The starting design was a 120-residue nanobody against bacterial aspartate 1-decarboxylase. All structures were computed, and the effect of each mutation was inferred from them rather than measured.

Target sequence: MKRMILKSLIHGAVVKEANIDYVGSITIDEELMEKSGLSENETVFVVDRSNGNRIYTYVIKGDRGSGMIAMNGAAAHRVKEGDVIDIMAFVLSEGQINPLAIEVNDSNGFLRNIDSDRL

Starting nanobody: QVQLQESGGGLVQAGGSLRLSCAASGSLSSINVMGWYRQAPGKQRELVAAILVEDLITYANSVKGRFTISRDNAANTVYLQMNSLKPEDTAVYYCNVFDFIGVLRFKDYWGQGTQVTVSS

Modelled complex:
């Protein structure tokens, strides 16, 4: 039985830039994309823990190891520089999968993988 | 506790239309997938359509172009517009809500089902 289920999570990222004059997207440090299983142009959900806003947008690759998380275009109106966010991707899957879920520090450095059983 | 109530099933002639509705009572989180599944006698339950947001919808290949899923987030209600119905669409249709209640935590809710019967 197919279900739309969580594939990727970046938990606790800090928005480093918000650029209202660009095409709507989220720029994500390539290292974090790799560790969470995100691809360029993939649709992601962003939950802003600082203000409760929720958006969806697509991913642009950021410089590896930079800690960059940038909200671009219309997304920058709802999710601001300095906000703490969760970034999620979903996939249609047959049966259970183990999501690639990671936690990051205040500089968006990788801290650990999150096991679904921990929470 | 979330409870799901389906409506809109019934008997219809081939080529006809039905609209299914499913209202969720209780509190859902801000991120949830609403969907419709069906089960014909002697077959496994299968996905018909699922919606997270208007830009993230999936359909079973057998219903693409004939069925349309939509949702009203203010009413916590999901709809399935079924057009050009065929006898092969005869099944019990189940509403499903997959609710993401926390970091890697979820709840799965199912309706009791509504019968759709398509006669030739």

Numbering is sequential along each chain, not by antibody convention. The binder's CDR1 and CDR2 lay on target strands around Phe45 and Tyr56, while CDR3 reached target Phe90, His11 and Leu119. Binder framework residues Tyr37, Arg45, Leu47 and Trp110 held the target's N-terminus, and binder Asp108 formed a salt bridge with target Arg3. Each mutant was built on, and compared with, the best design so far, called the incumbent.

## Mutant 1

Isoleucine 101 was changed to leucine, and the predicted outcome was a large decline in binding. The CDR3 isoleucine had made no steady target contact, and the mutant could not be placed reliably, so contacts offered no explanation.

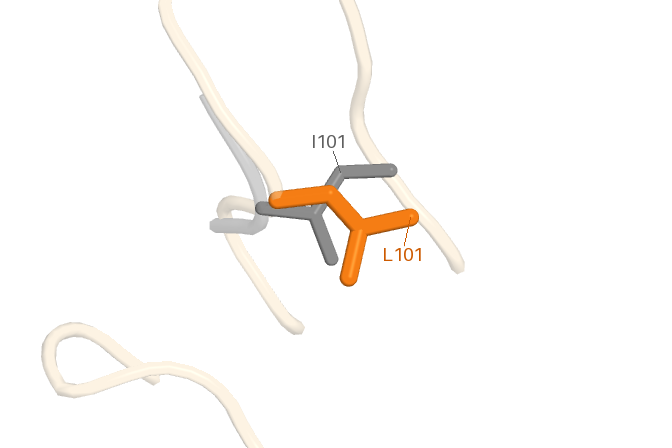
Isoleucine 101 to leucine, with the old side chain gray and the new one orange; target residues, blue in these close-ups, are too distant to appear. These views use one predicted model apiece and draw its polar contacts as dashes; only those that persist from model to model count as bonds in the text.

## Mutant 2

With isoleucine 31 to valine, phenylalanine 98 to tryptophan and phenylalanine 100 to leucine, modelled binding was better. Binder Val31 traded target Val47 for Phe90, and Leu100 gave up Phe90. Binder Phe98 had only grazed the target, whereas the larger tryptophan packed against target Leu6 and Phe90, plausibly burying more hydrophobic surface. All three mutations were carried forward, their contributions unresolved.

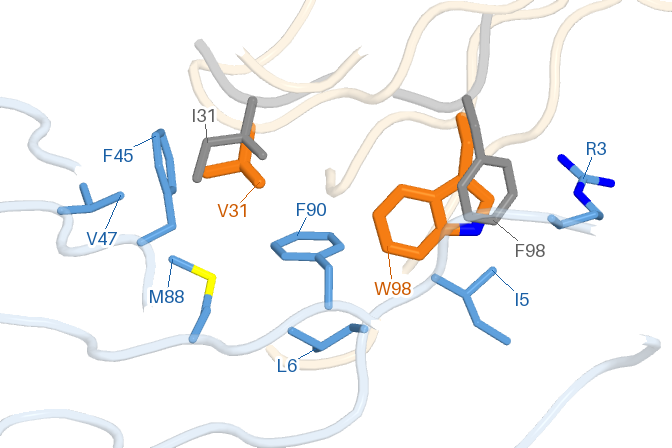
Isoleucine 31 to valine and phenylalanine 98 to tryptophan, with target Leu6, Phe45, Val47, Met88 and Phe90.

## Mutant 3

Predicted binding by the serine 30 to aspartate mutant far surpassed that of the incumbent. The CDR1 serine had rested against target Arg54, whereas the negatively charged aspartate paired with target Arg78. The pose shifted, moving binder Val31 from target Met88 and Phe90 to Arg54 and Ile55. The gain may have owed as much to this repositioning as to the salt bridge. Asp30 was kept.

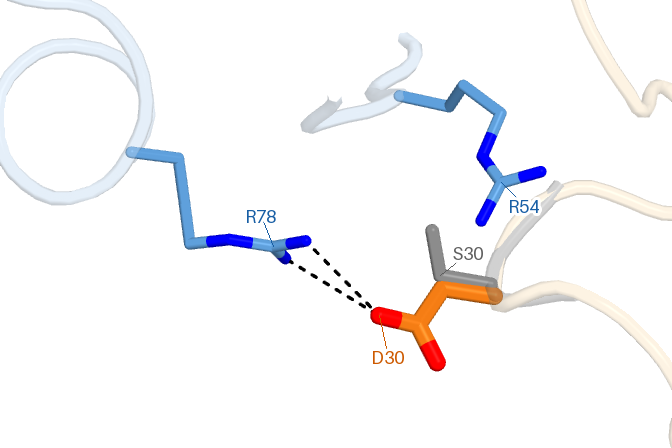
Serine 30 to aspartate, with target Arg54 and Arg78 and the old binder overlaid on the new pose.

## Mutant 4

According to the model, isoleucine 101 to leucine with valine 103 to tyrosine probably enhanced recognition of the target. Binder position 101 kept a backbone hydrogen bond to target Arg54. Binder Val103 had touched target Val47 and Asp86; the longer, aromatic tyrosine packed against Leu9, His11 and Asp86 and hydrogen-bonded to His11. Binder Asp30 and Leu100 also engaged target Arg54. This mutant became the incumbent, now accommodating the leucine that had fared poorly alone.

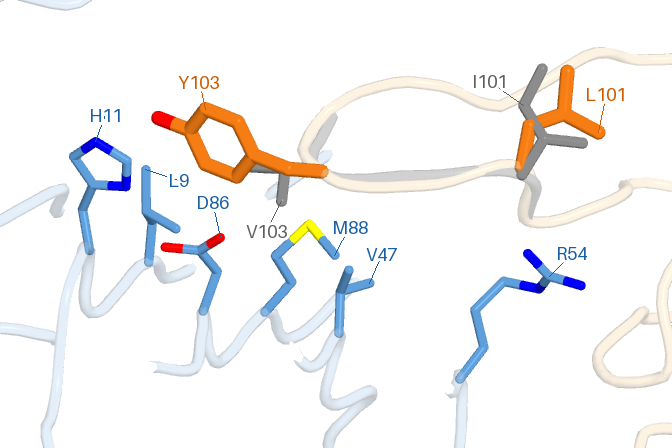
Valine 103 to tyrosine and isoleucine 101 to leucine, with target Leu9, His11, Val47, Arg54 and Asp86.

## Mutant 5

Tyrosine 103 to asparagine with leucine 104 to phenylalanine was expected to weaken binding greatly. The small, polar asparagine made no steady contact. Binder Phe104 took over target Leu9, His11 and Asp86, but binder Trp98 lost target Phe45 and Phe90, suggesting that refilling the patch from a neighboring position disturbed the loop.

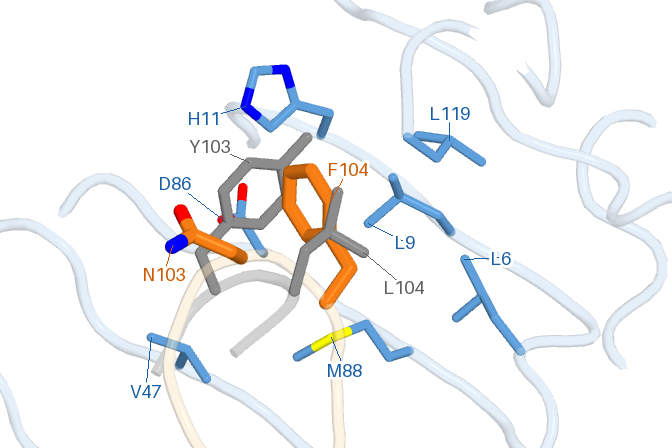
Tyrosine 103 to asparagine and leucine 104 to phenylalanine, with target Leu9, His11, Asp86 and Leu119.

## Mutant 6

Leucine 100 was changed to asparagine and glycine 102 to phenylalanine, and computed binding declined sharply. Binder position 100 lost its packing on target Phe45 and Arg54, and the new phenylalanine found no steady partner. The pose shifted, separating binder Asp30 from target Arg78. Either added polarity or added bulk could have been responsible.

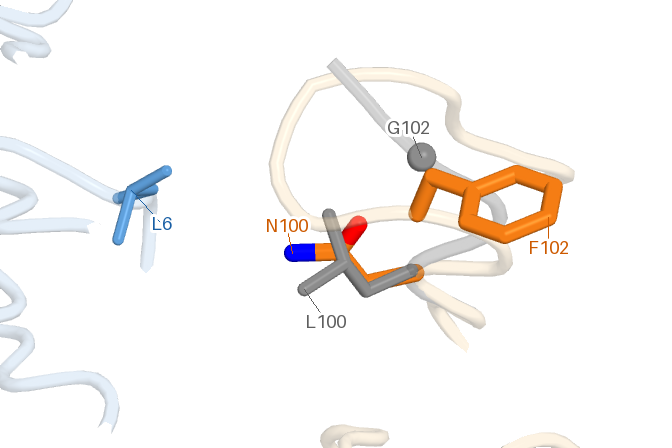
Leucine 100 to asparagine and glycine 102 to phenylalanine, with target Leu6 and the old binder overlaid on the new pose.

## Mutant 7

Under valine 31 to isoleucine, threonine 58 to isoleucine and tyrosine 103 to valine, predicted binding was worse. The isoleucines kept their predecessors' contacts, including target Leu92 for binder position 58. The valine fell back to target Val47 and Asp86, losing Leu9 and His11, which made it the likeliest cause, though it was not isolated.

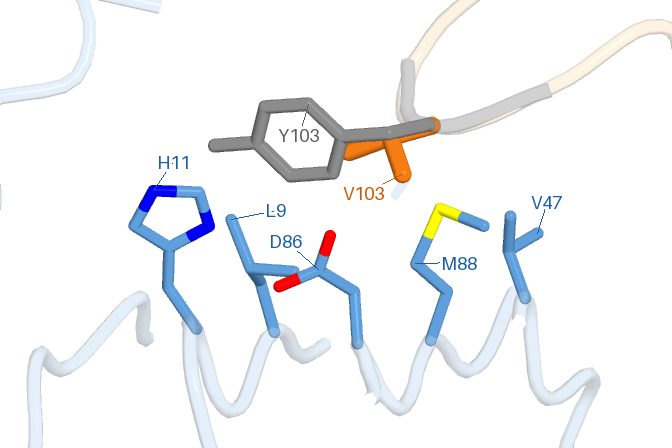
Tyrosine 103 to valine, with target Leu9, His11, Val47 and Asp86.

## Mutant 8

Modelled binding by the mutant combining serine 29 to aspartate, aspartate 30 to serine and glycine 102 to leucine trailed far behind the incumbent's. Binder Asp29 did not take over the salt bridges to target Arg54 and Arg78, and Ser30 made only a backbone hydrogen bond to Arg54. Binder Leu102 merely brushed target Leu119, and the pose again shifted.

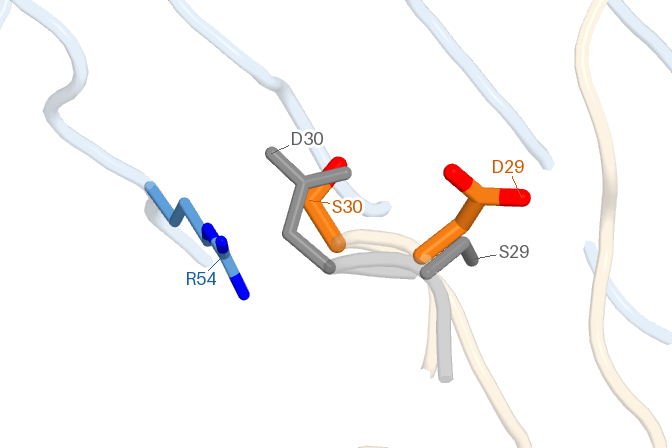
Serine 29 to aspartate and aspartate 30 to serine, with target Arg54 and the old binder overlaid on the new pose.

## Mutant 9

In the model, glycine 102 to serine with tyrosine 103 to methionine probably impaired recognition severely. The glycine had lain close to target Val47, Arg54 and Met88, but the serine made no steady contact. In a shifted pose, the methionine lay on target Leu6 and Phe90, away from the tyrosine's patch.

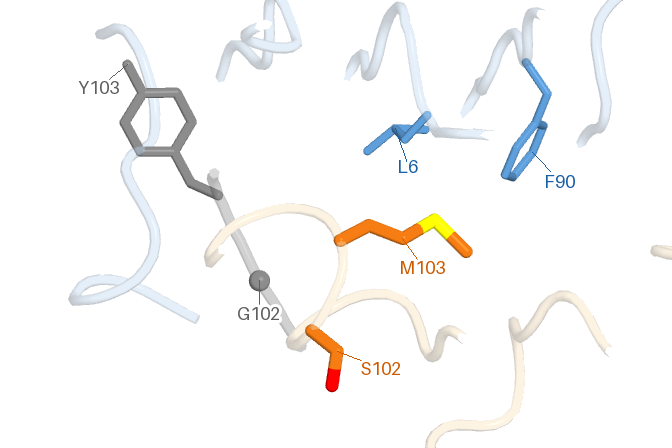
Glycine 102 to serine and tyrosine 103 to methionine, with target Leu6 and Phe90 and the old binder overlaid on the new pose.

## Mutant 10

Serine 29 to histidine with glycine 102 to proline was expected to weaken binding greatly. Neither new residue held a contact, and binder Val31 left target Arg54 and Ile55. The pose had shifted with every replacement of binder Gly102, suggesting a need for its small size or backbone freedom, although it was never mutated alone.

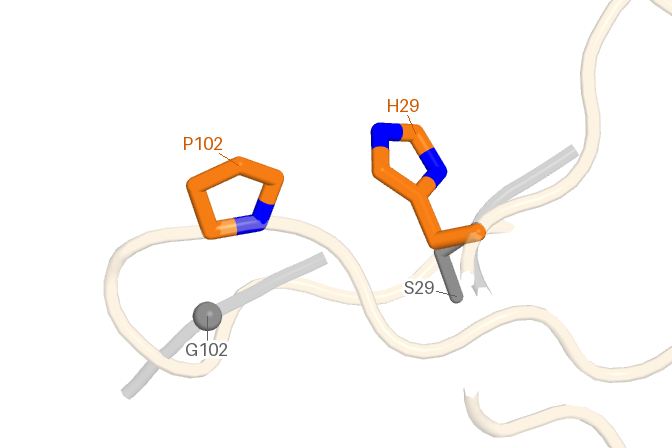
Serine 29 to histidine and glycine 102 to proline, with the old binder overlaid on the new pose and no target residue near enough to draw.

## Mutant 11

Tyrosine 103 was changed to isoleucine, and the predicted outcome was a decline in binding. The isoleucine packed on target Val47, Arg49 and Asp86 but missed Leu9 and His11, and binder Asp30 lost its salt bridge to target Arg54. This single mutation indicated that hydrophobicity alone could not replace the tyrosine's long, flat ring.

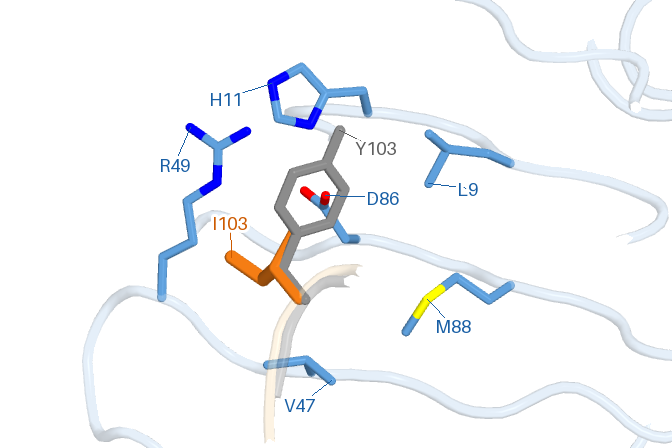
Tyrosine 103 to isoleucine, with target Leu9, His11, Val47, Arg49 and Asp86.

## Mutant 12

With leucine 101 to isoleucine and tyrosine 103 to leucine, computed binding was worse. The backbone hydrogen bond from binder position 101 to target Arg54 persisted. Binder Leu103 touched target His11 and Asp86 but lacked the Leu9 contact and the hydrogen bond, consistent with a poorer fit than tyrosine's.

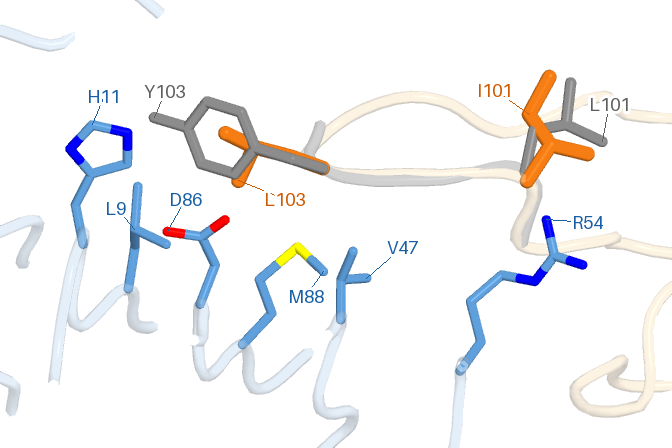
Leucine 101 to isoleucine and tyrosine 103 to leucine, with target Leu9, His11, Arg54 and Asp86.

## Mutant 13

Predicted binding by the tryptophan 98 to phenylalanine mutant fell far below the incumbent's. The phenylalanine still touched target Met4, Phe45 and Phe90, and only binder Leu47's contact with target Lys2 disappeared. The contacts hardly explained so large a loss; the broader indole ring may have filled this hydrophobic site better.

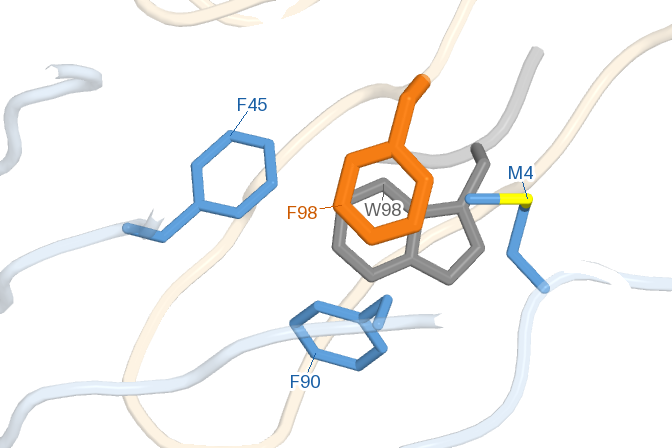
Tryptophan 98 to phenylalanine, with target Met4, Phe45 and Phe90.

## Mutant 14

According to the model, tryptophan 98 to phenylalanine with tyrosine 103 to valine probably impaired recognition severely. Binder Phe98 now lost target Phe45, and Val103 missed target Leu9 and His11. This agreed with the earlier losses on shrinking either aromatic residue.

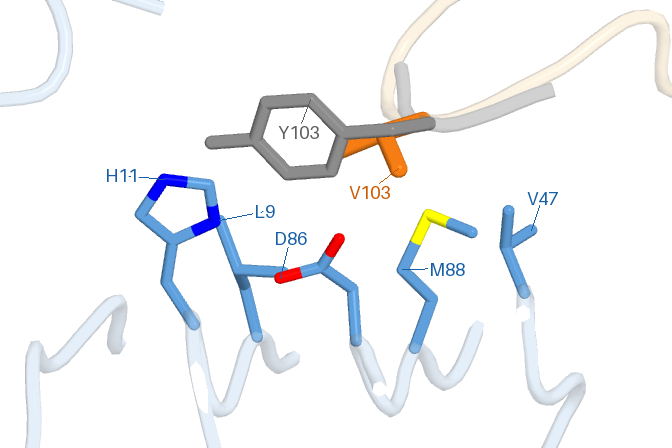
Tyrosine 103 to valine, with target Leu9, His11, Val47 and Asp86.

## Mutant 15

Leucine 100 to glutamine was expected to weaken binding greatly. The leucine had packed against target Phe45 and Arg54, whereas the mutant yielded no reliable pose. As with asparagine, a polar amide probably suited this largely nonpolar surface poorly.

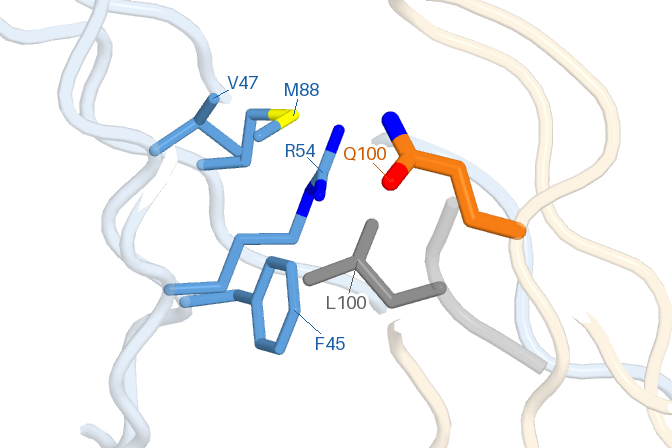
Leucine 100 to glutamine, with target Phe45, Val47, Arg54 and Met88.

## Mutant 16

Leucine 104 was changed to methionine, and predicted binding was essentially unchanged. The similarly hydrophobic methionine kept target Leu6 but lost Leu119. Binder Tyr103 also lost its hydrogen bond to target His11, suggesting that its packing mattered more than that bond. Leu104 was retained.

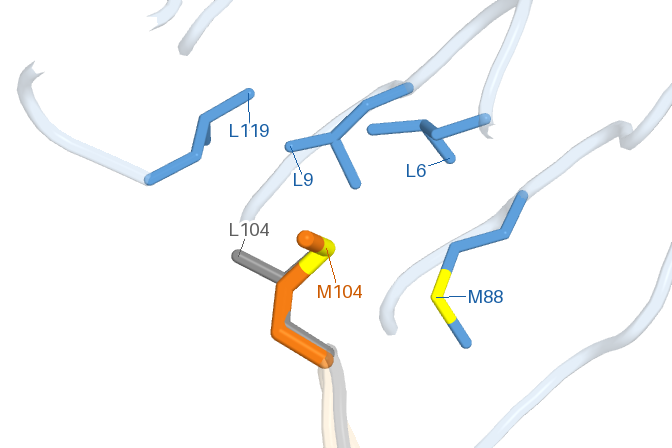
Leucine 104 to methionine, with target Leu6, Leu9, Met88 and Leu119.

## Mutant 17

Under aspartate 30 to serine, modelled binding was about the same. The salt bridges to target Arg54 and Arg78 gave way to a glancing contact with Arg54. Despite the aspartate's large earlier benefit, it now seemed dispensable, perhaps because the later CDR3 mutations held the pose. The incumbent kept Asp30.

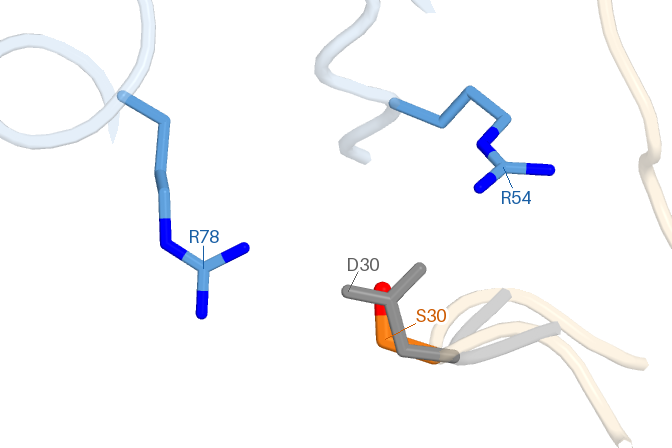
Aspartate 30 to serine, with target Arg54 and Arg78.

## Mutant 18

Predicted binding by the mutant combining alanine 50 to isoleucine, leucine 52 to valine and leucine 100 to phenylalanine fell far short of the incumbent's. In CDR2, Ile50 packed on target Leu92, but the shorter Val52 lost target Phe45. Binder Phe100 added target Val47 and Met88, while the Asp30 salt bridge to target Arg54 and the Tyr103 hydrogen bond to target His11 disappeared. Crowding was plausible, but no single mutation could be blamed.

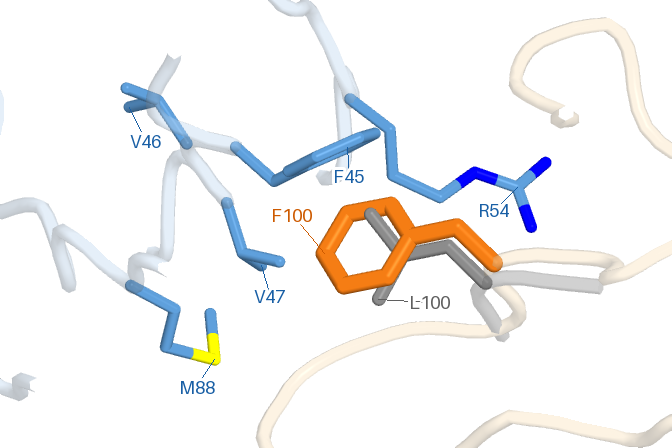
Leucine 100 to phenylalanine, with target Phe45, Val47, Arg54 and Met88.

## What the target favored

Mutant 4 was the best design overall, with a confidently modelled interface and far better predicted binding than the start. It carried the mutations to Asp30, Val31, Trp98, Leu100, Leu101 and Tyr103.

Final nanobody: QVQLQESGGGLVQAGGSLRLSCAASGSLSDVNVMGWYRQAPGKQRELVAAILVEDLITYANSVKGRFTISRDNAANTVYLQMNSLKPEDTAVYYCNVWDLLGYLRFKDYWGQGTQVTVSS

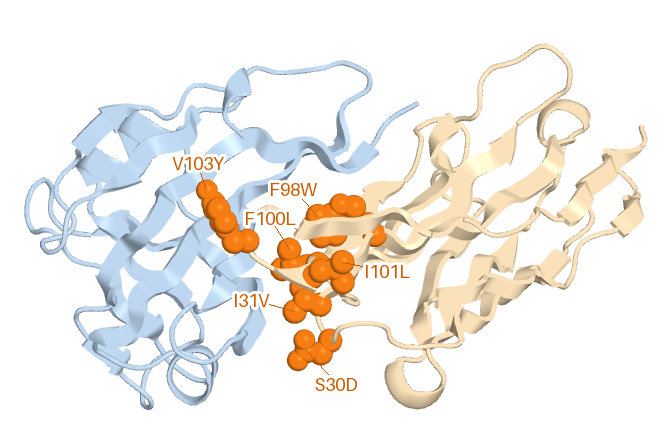
The final complex, with the target pale blue, the binder pale orange and side chains differing from the start as orange spheres.

The predictions favored a hydrophobic CDR3 spread across the target's strands: tryptophan at binder position 98 against target Met4, Phe45 and Phe90, leucine at 100 against Phe45 and Arg54, and tyrosine at 103 against Leu9, His11 and Asp86. Binder position 104 accepted leucine or methionine, while the side-chain preference at 101 remained unclear. Aspartate at binder position 30, facing target Arg54 and Arg78, helped initially but was later replaceable. Binder Val31 and Leu52 also covered target Phe45, and the framework's hold on the target's N-terminus was never tested directly.

The predictions disfavored a smaller ring at binder position 98, polar amides at 100, aliphatic residues at 103 and, on evidence from combined mutations only, any replacement of Gly102.